Reading the interface between a minibinder and GldH

The starting design is a 66-residue minibinder modelled against GldH, a gliding motility lipoprotein from Bacteroidota. Every structure and every effect on binding described here is computed, and none has been measured.

Target sequence: MRTITLCLMMLALQLTSCDTDRIYEKNIELPKKLWLADSAIHFEFKLASSQKRYNLYYNIRNTRSYPFQNIYVRYNLNDTLGNLVSKELINQDLFDPKTGKPYGSGLGDIFDHQFTILKNHKFDQVGVYQFSLQHYMRPDTLKEIISVGMRLEEAQEISE

Starting design: VDIDGRKLRVRESDLPGPVEVFEVDGTLFVRFDGETYTVEDLSDRYYAVVDIDEDRSVTIRFVRRD

Co-folded model of the target and the binder:
Amino acid sequence: MRTITLCLMMLALQLTSCDTDRIYEKNIELPKKLWLADSAIHFEFKLASSQKRYNLYYNIRNTRSYPFQNIYVRYNLNDTLGNLVSKELINQDLFDPKTGKPYGSGLGDIFDHQFTILKNHKFDQVGVYQFSLQHYMRPDTLKEIISVGMRLEEAQEISE
Amino acid sequence: VDIDGRKLRVRESDLPGPVEVFEVDGTLFVRFDGETYTVEDLSDRYYAVVDIDEDRSVTIRFVRRD
């Protein structure tokens, strides 16, 4: 009976795995799966070290019924004083452009995407940063977007 | 990129015959074969590909889903 107890303990340890690189991650569920073009999604995160490097991502969760192959998203990142750190309009594919097969990870008709914004990035100062995401698709109301989010994690490799 | 004032163009498309796209109150409509649809109405058969050009014009094409 000790073998069964050891197997159960090993299974329990696997269930407690931690994401040690994550500094901040948040996903905002959109009511009725609607993302309005005039409604930027805002986030704040705190950096405790200006000597480390970080990866910054934005997250999209969509349904299979999302009517476009791609998504245009503008991000804005501002430092603790409100000065612009970075902004860009980014185009990302949610479906394979040749086959229409959904990208991302998920089950059934729901797909999760995590898109890189910054990799191995060193911030100039500690403090609270402000990050926002806004869609730039043609219709003002973008349908079938379940959630929009961000992730900040510590980068483990130095890559130049 | 400014959403207002962007030109909207239709490019090569998998839809049958001539295609017209127009926008009313932030909703895109697609007309072909004498019928009018929203982009969402077509989403089980087609998806729309949006491209924003350097002059900030927007092009749309429709690709048949498998």

The binder lays its fourth strand along the target. Binder A48 makes backbone hydrogen bonds with target P67 and Q69, while the backbones of binder V50 and I52 bond to target N70 and Y72. Binder V39, Y47, A48 and V50 gather around the ring of target F68. Nearby, binder E23, G26 and L28 meet the target loop that carries R138, P139 and D140. Each round makes one swap in the incumbent, the best design so far, and is judged against it.

1. The swap is I to W at position 52, and predicted affinity stays about level. On the binder's fourth strand, isoleucine rests against target Y72 and bonds to it through the backbone. Tryptophan does the same, reaches target L89 and Y136, and adds a hydrogen bond to the Y136 backbone. The extra contacts bring no clear benefit, so isoleucine stays.

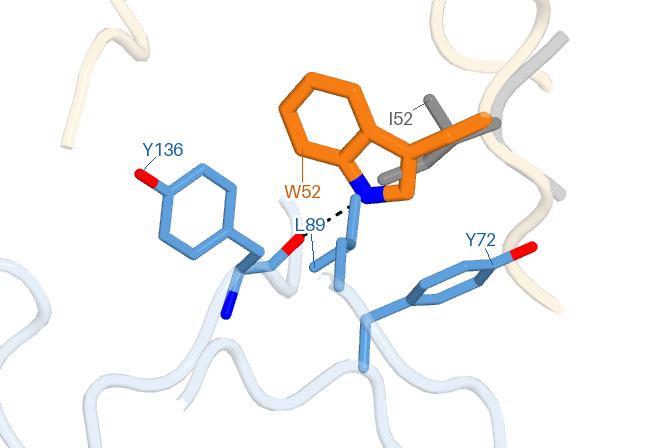
I to W at binder position 52, with the old side chain in gray, the new one in orange, and target Y72, L89 and Y136 in blue. Each close-up shows one of several predicted models, with close polar atoms joined by dashes; some don't hold up in repeat predictions, and the text doesn't count them.

2. Changing V to Y at position 63 leaves predicted binding essentially unchanged. Either side chain, on the fifth strand, only grazes target P97, which suggests the larger ring finds little to hold. Elsewhere, binder V39 loses touch with target P67, and binder Y47 loses its hydrogen bond to the target D96 backbone. The incumbent stands.

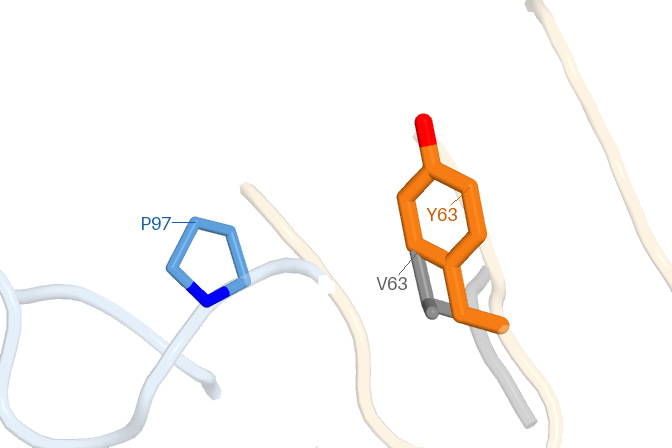
V to Y at binder position 63, beside target P97.

3. With D to K at position 66, the design is predicted to bind more tightly. The aspartate at the binder's tail hardly reaches target T99, whereas lysine settles against it. Lysine's longer hydrocarbon stem may supply that packing, though the reversed charge could also matter. K66 is carried forward.

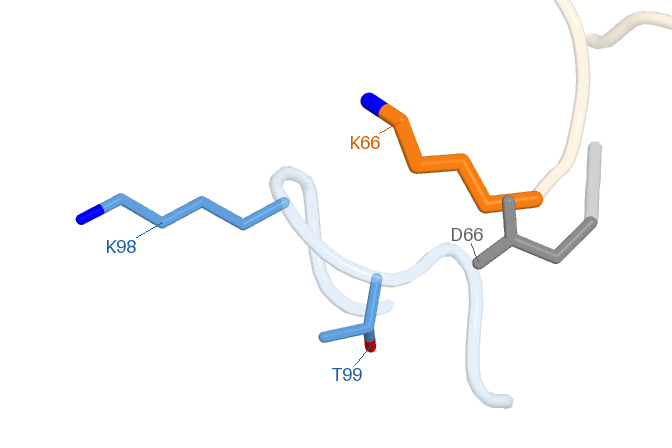
D to K at binder position 66, with target K98 and T99.

4. Swapping G to K at position 26 lowers predicted affinity. In the incumbent, this loop glycine makes a backbone hydrogen bond with target T141. The lysine variant cannot be placed reliably, so its contacts are unknown. Glycine allows backbone shapes that other residues resist, and this loop may need one. G26 stays.

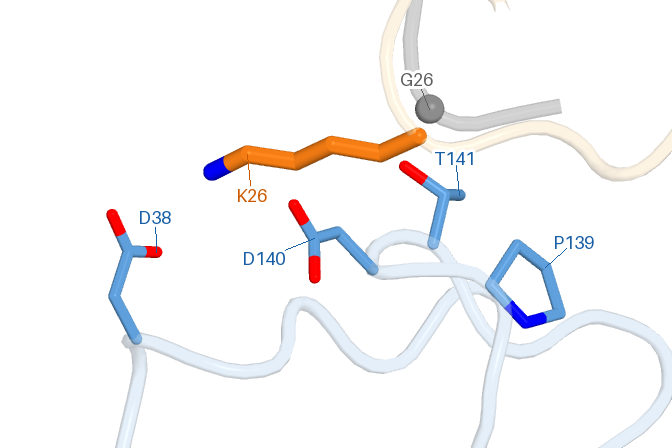
G to K at binder position 26, laid onto the earlier design's pose near target P139, D140 and T141.

5. The swap of A to Q at position 48 is predicted to destabilize the complex greatly. Alanine pairs its backbone with target P67 and Q69 and sets its methyl group against F68. Glutamine yields no dependable model of the complex. A likely reason is that backbones this close leave little room for a long side chain. Alanine is kept.

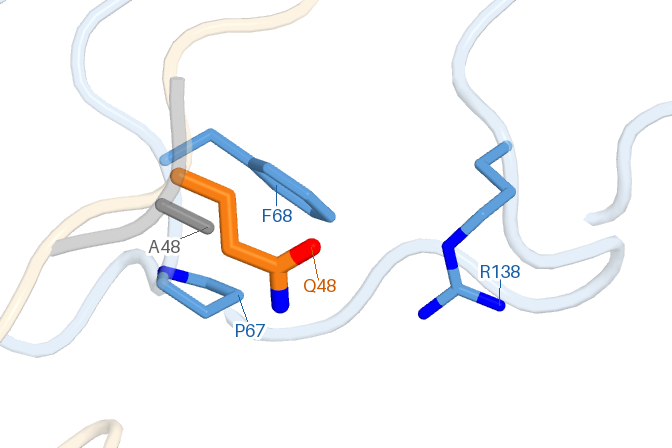
A to Q at binder position 48, with target P67, F68 and R138.

6. After V to Y at position 49, the design is predicted to bind more weakly. This fourth-strand valine leans on target Q69, and tyrosine touches N70 as well. Other contacts shift: binder Y47 gains packing on target F95, for example, while binder E40 leaves target P67. The ring may be nudging the binder out of its preferred seat. Valine remains.

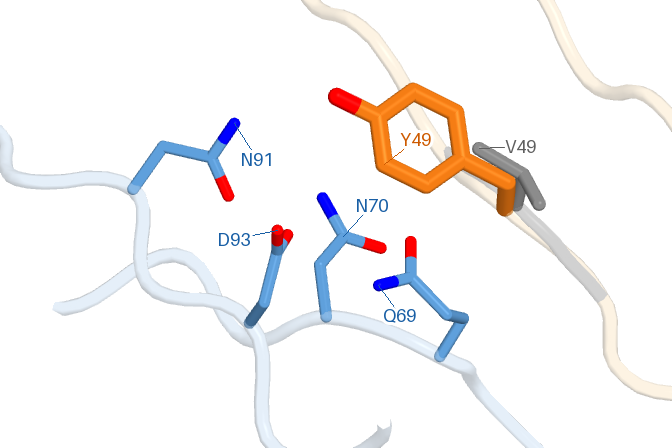
V to Y at binder position 49, with target Q69, N70, N91 and D93.

7. The swap is L to V at position 28, and predicted affinity rises. Both residues sit against target R138 and P139 from the binder's second strand. Binder G26 gains a backbone hydrogen bond with target D140, while binder E23 and Y47 lose their bonds to the backbones of target D140 and P97, respectively. Valine is shorter and well suited to strands, so it may let the neighboring loop sit better. V28 joins K66 in the incumbent.

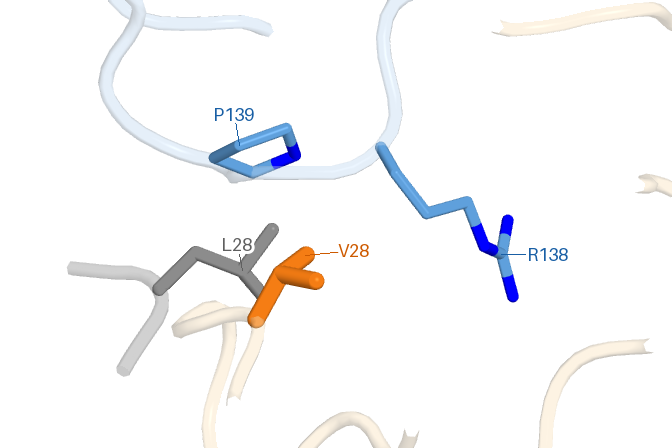
L to V at binder position 28, with target R138 and P139.

8. With A to M at position 48, predicted affinity falls steeply. Alanine's close fit against target P67, F68 and Q69 gives way to a complex too uncertain to interpret. Nonpolar methionine fares as poorly as polar glutamine, which points to size as the trouble. A48 stays.

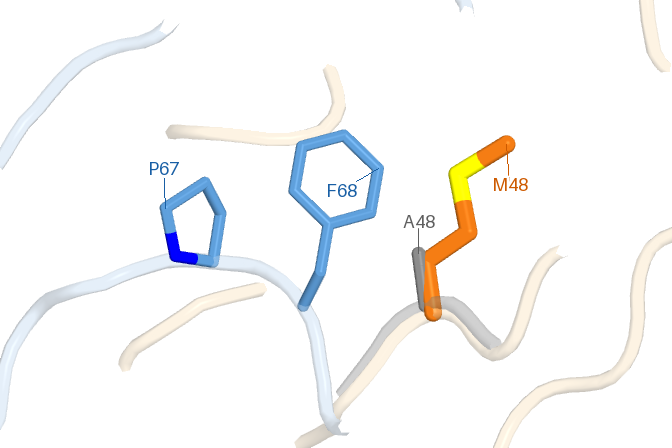
A to M at binder position 48, with target P67 and F68.

9. Changing Y to E at position 47 is predicted to weaken binding greatly. The incumbent's tyrosine lies against target F68 and Q69, and the glutamate variant has no trustworthy placement. One possibility is that a negative charge sits badly among the backbone carbonyls of this target loop. The swap is dropped.

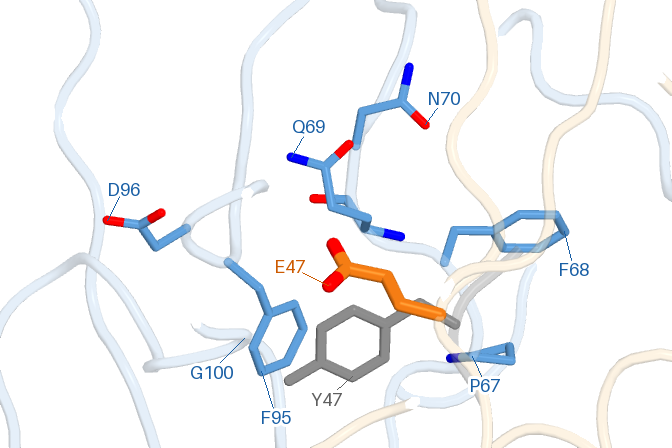
Y to E at binder position 47, laid onto the earlier design's pose near target F68, Q69, F95 and D96.

10. Swapping V to F at position 49 sends predicted affinity sharply down. Valine contacts target Q69, but where phenylalanine would sit is unresolved. Together with the tyrosine result, this suggests that a bulky ring fits poorly here. The incumbent is unchanged.

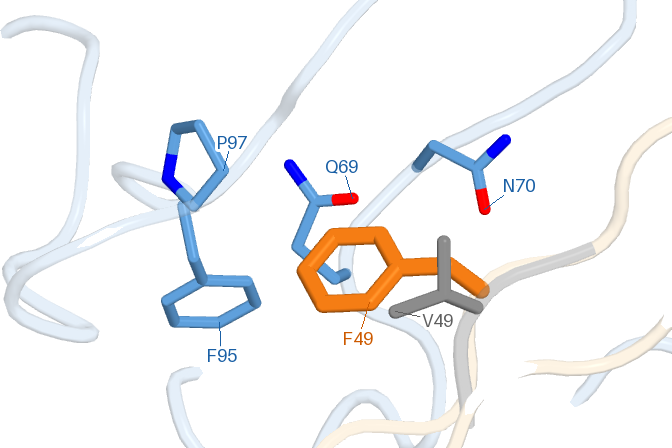
V to F at binder position 49, laid onto the earlier design's pose near target Q69, N70, F95 and P97.

11. With V to Y at position 50, the design is predicted to bind far more weakly. Valine nestles among target F68, Y72 and M137. Tyrosine keeps those neighbors, reaches target R138, and hydrogen bonds to the backbones of Y136 and R138, while binder K66 loses a bond to the target K98 backbone. The new bonds probably cannot repay the cost of fitting a large ring into a site that suits valine. V50 is retained.

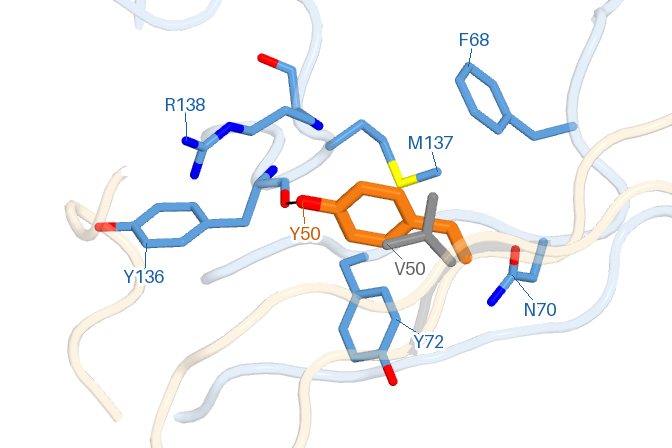
V to Y at binder position 50, with target F68, Y72, Y136, M137 and R138.

12. The swap of I to L at position 52 causes a large drop in predicted affinity. Both residues touch target Y72 and bond to it through the backbone, so the contacts do not explain the result. Size alone cannot either, since tryptophan is tolerated. Isoleucine stays.

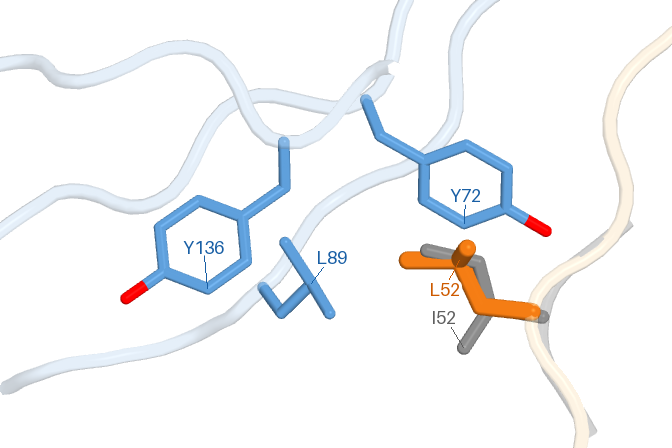
I to L at binder position 52, with target Y72, L89 and Y136.

13. Changing V to S at position 49 makes little difference to predicted affinity. Serine keeps valine's contact with target Q69 and adds a hydrogen bond to it. That bond may offset the loss of valine's nonpolar surface and strand preference. The incumbent keeps valine.

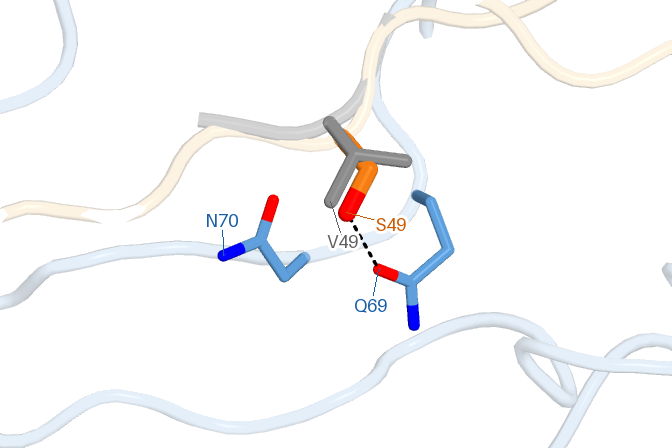
V to S at binder position 49, with target Q69 and N70.

14. The swap of V to H at position 49 is predicted to destabilize the complex. Where valine simply touches target Q69, histidine also hydrogen bonds to it and extends to N70. Serine bonds to Q69 without penalty, so the ring is again the likely burden. Histidine is not carried forward.

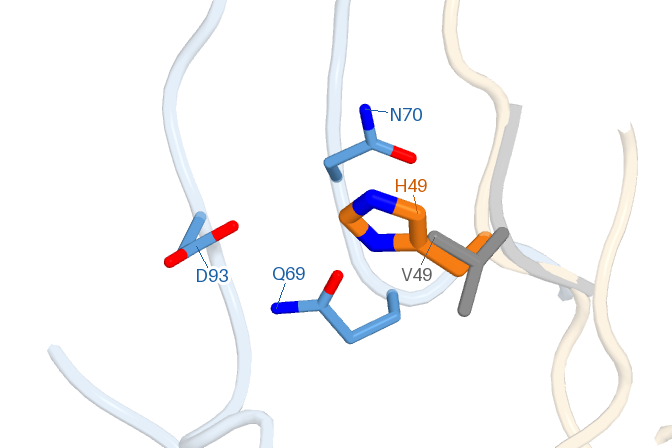
V to H at binder position 49, with target Q69, N70 and D93.

15. After R to E at position 65, predicted affinity falls a long way. Arginine, in the binder's tail, hydrogen bonds to the backbone of target Y66. The variant gives no reliable bound structure. Glutamate is shorter and its charged side chain cannot donate a hydrogen bond to a carbonyl, which may account for the loss. R65 stays.

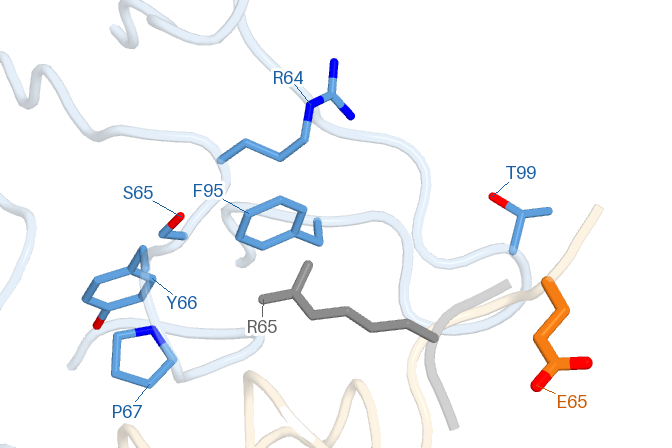
R to E at binder position 65, laid onto the earlier design's pose near target R64, S65, Y66 and P67.

16. With Y to Q at position 47, the design is predicted to bind far more tightly. Glutamine keeps tyrosine's packing on target F68 and Q69 and adds P67 and F95. It also hydrogen bonds to Q69 and to the backbones of Y66 and F68. Elsewhere, binder V50 gains contact with target R138 as binder L8 loses it, and binder V63 meets target Q69. Glutamate has nearly the same shape, so the advantage probably lies in a neutral amide that can donate hydrogen bonds. Q47 is kept.

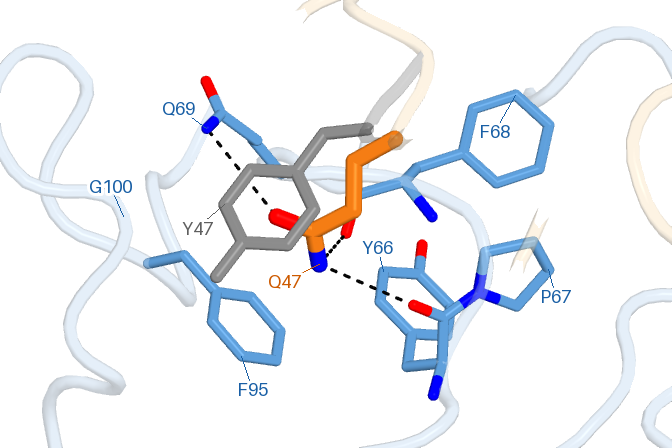
Y to Q at binder position 47, with target Y66, P67, F68, Q69 and F95.

The best design overall carries V28, Q47 and K66. Its interface is modelled with confidence, and it is predicted to bind far more tightly than the starting design.

Final design: VDIDGRKLRVRESDLPGPVEVFEVDGTVFVRFDGETYTVEDLSDRYQAVVDIDEDRSVTIRFVRRK

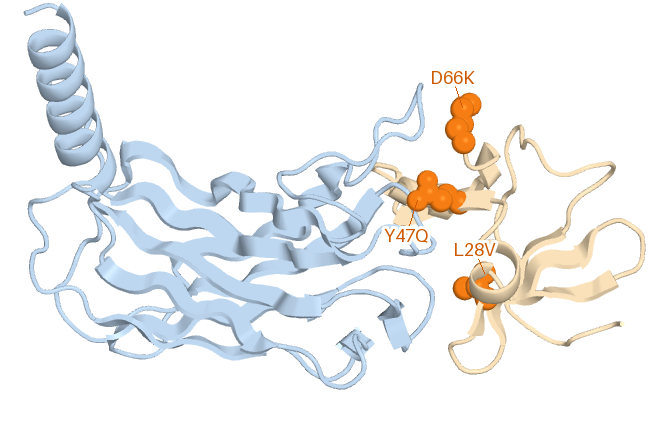
The whole final complex, with the target in pale blue, the binder in pale orange, and side chains that differ from the start as orange spheres.

Against GldH, the predictions favor a binder strand that runs closely along target P67 to Y72. Binder position 47 does best with glutamine, whose amide can bond to the target backbone. Position 48 favors tiny alanine, position 49 a small residue such as valine or serine, and position 50 a compact nonpolar valine among target F68, Y72 and M137. Position 52 accepts isoleucine or tryptophan against target Y72. Around that strand, the models prefer binder G26 and V28 by the target's R138 loop, and the long, positive R65 and K66 near target Y66 and T99.

The predictions argue against longer side chains at binder position 48, rings at 49 and 50, glutamate at 47 and 65, lysine at 26 and leucine at 52. Along the middle of the strand, a close fit appears to matter more than the extra contacts a larger residue can reach.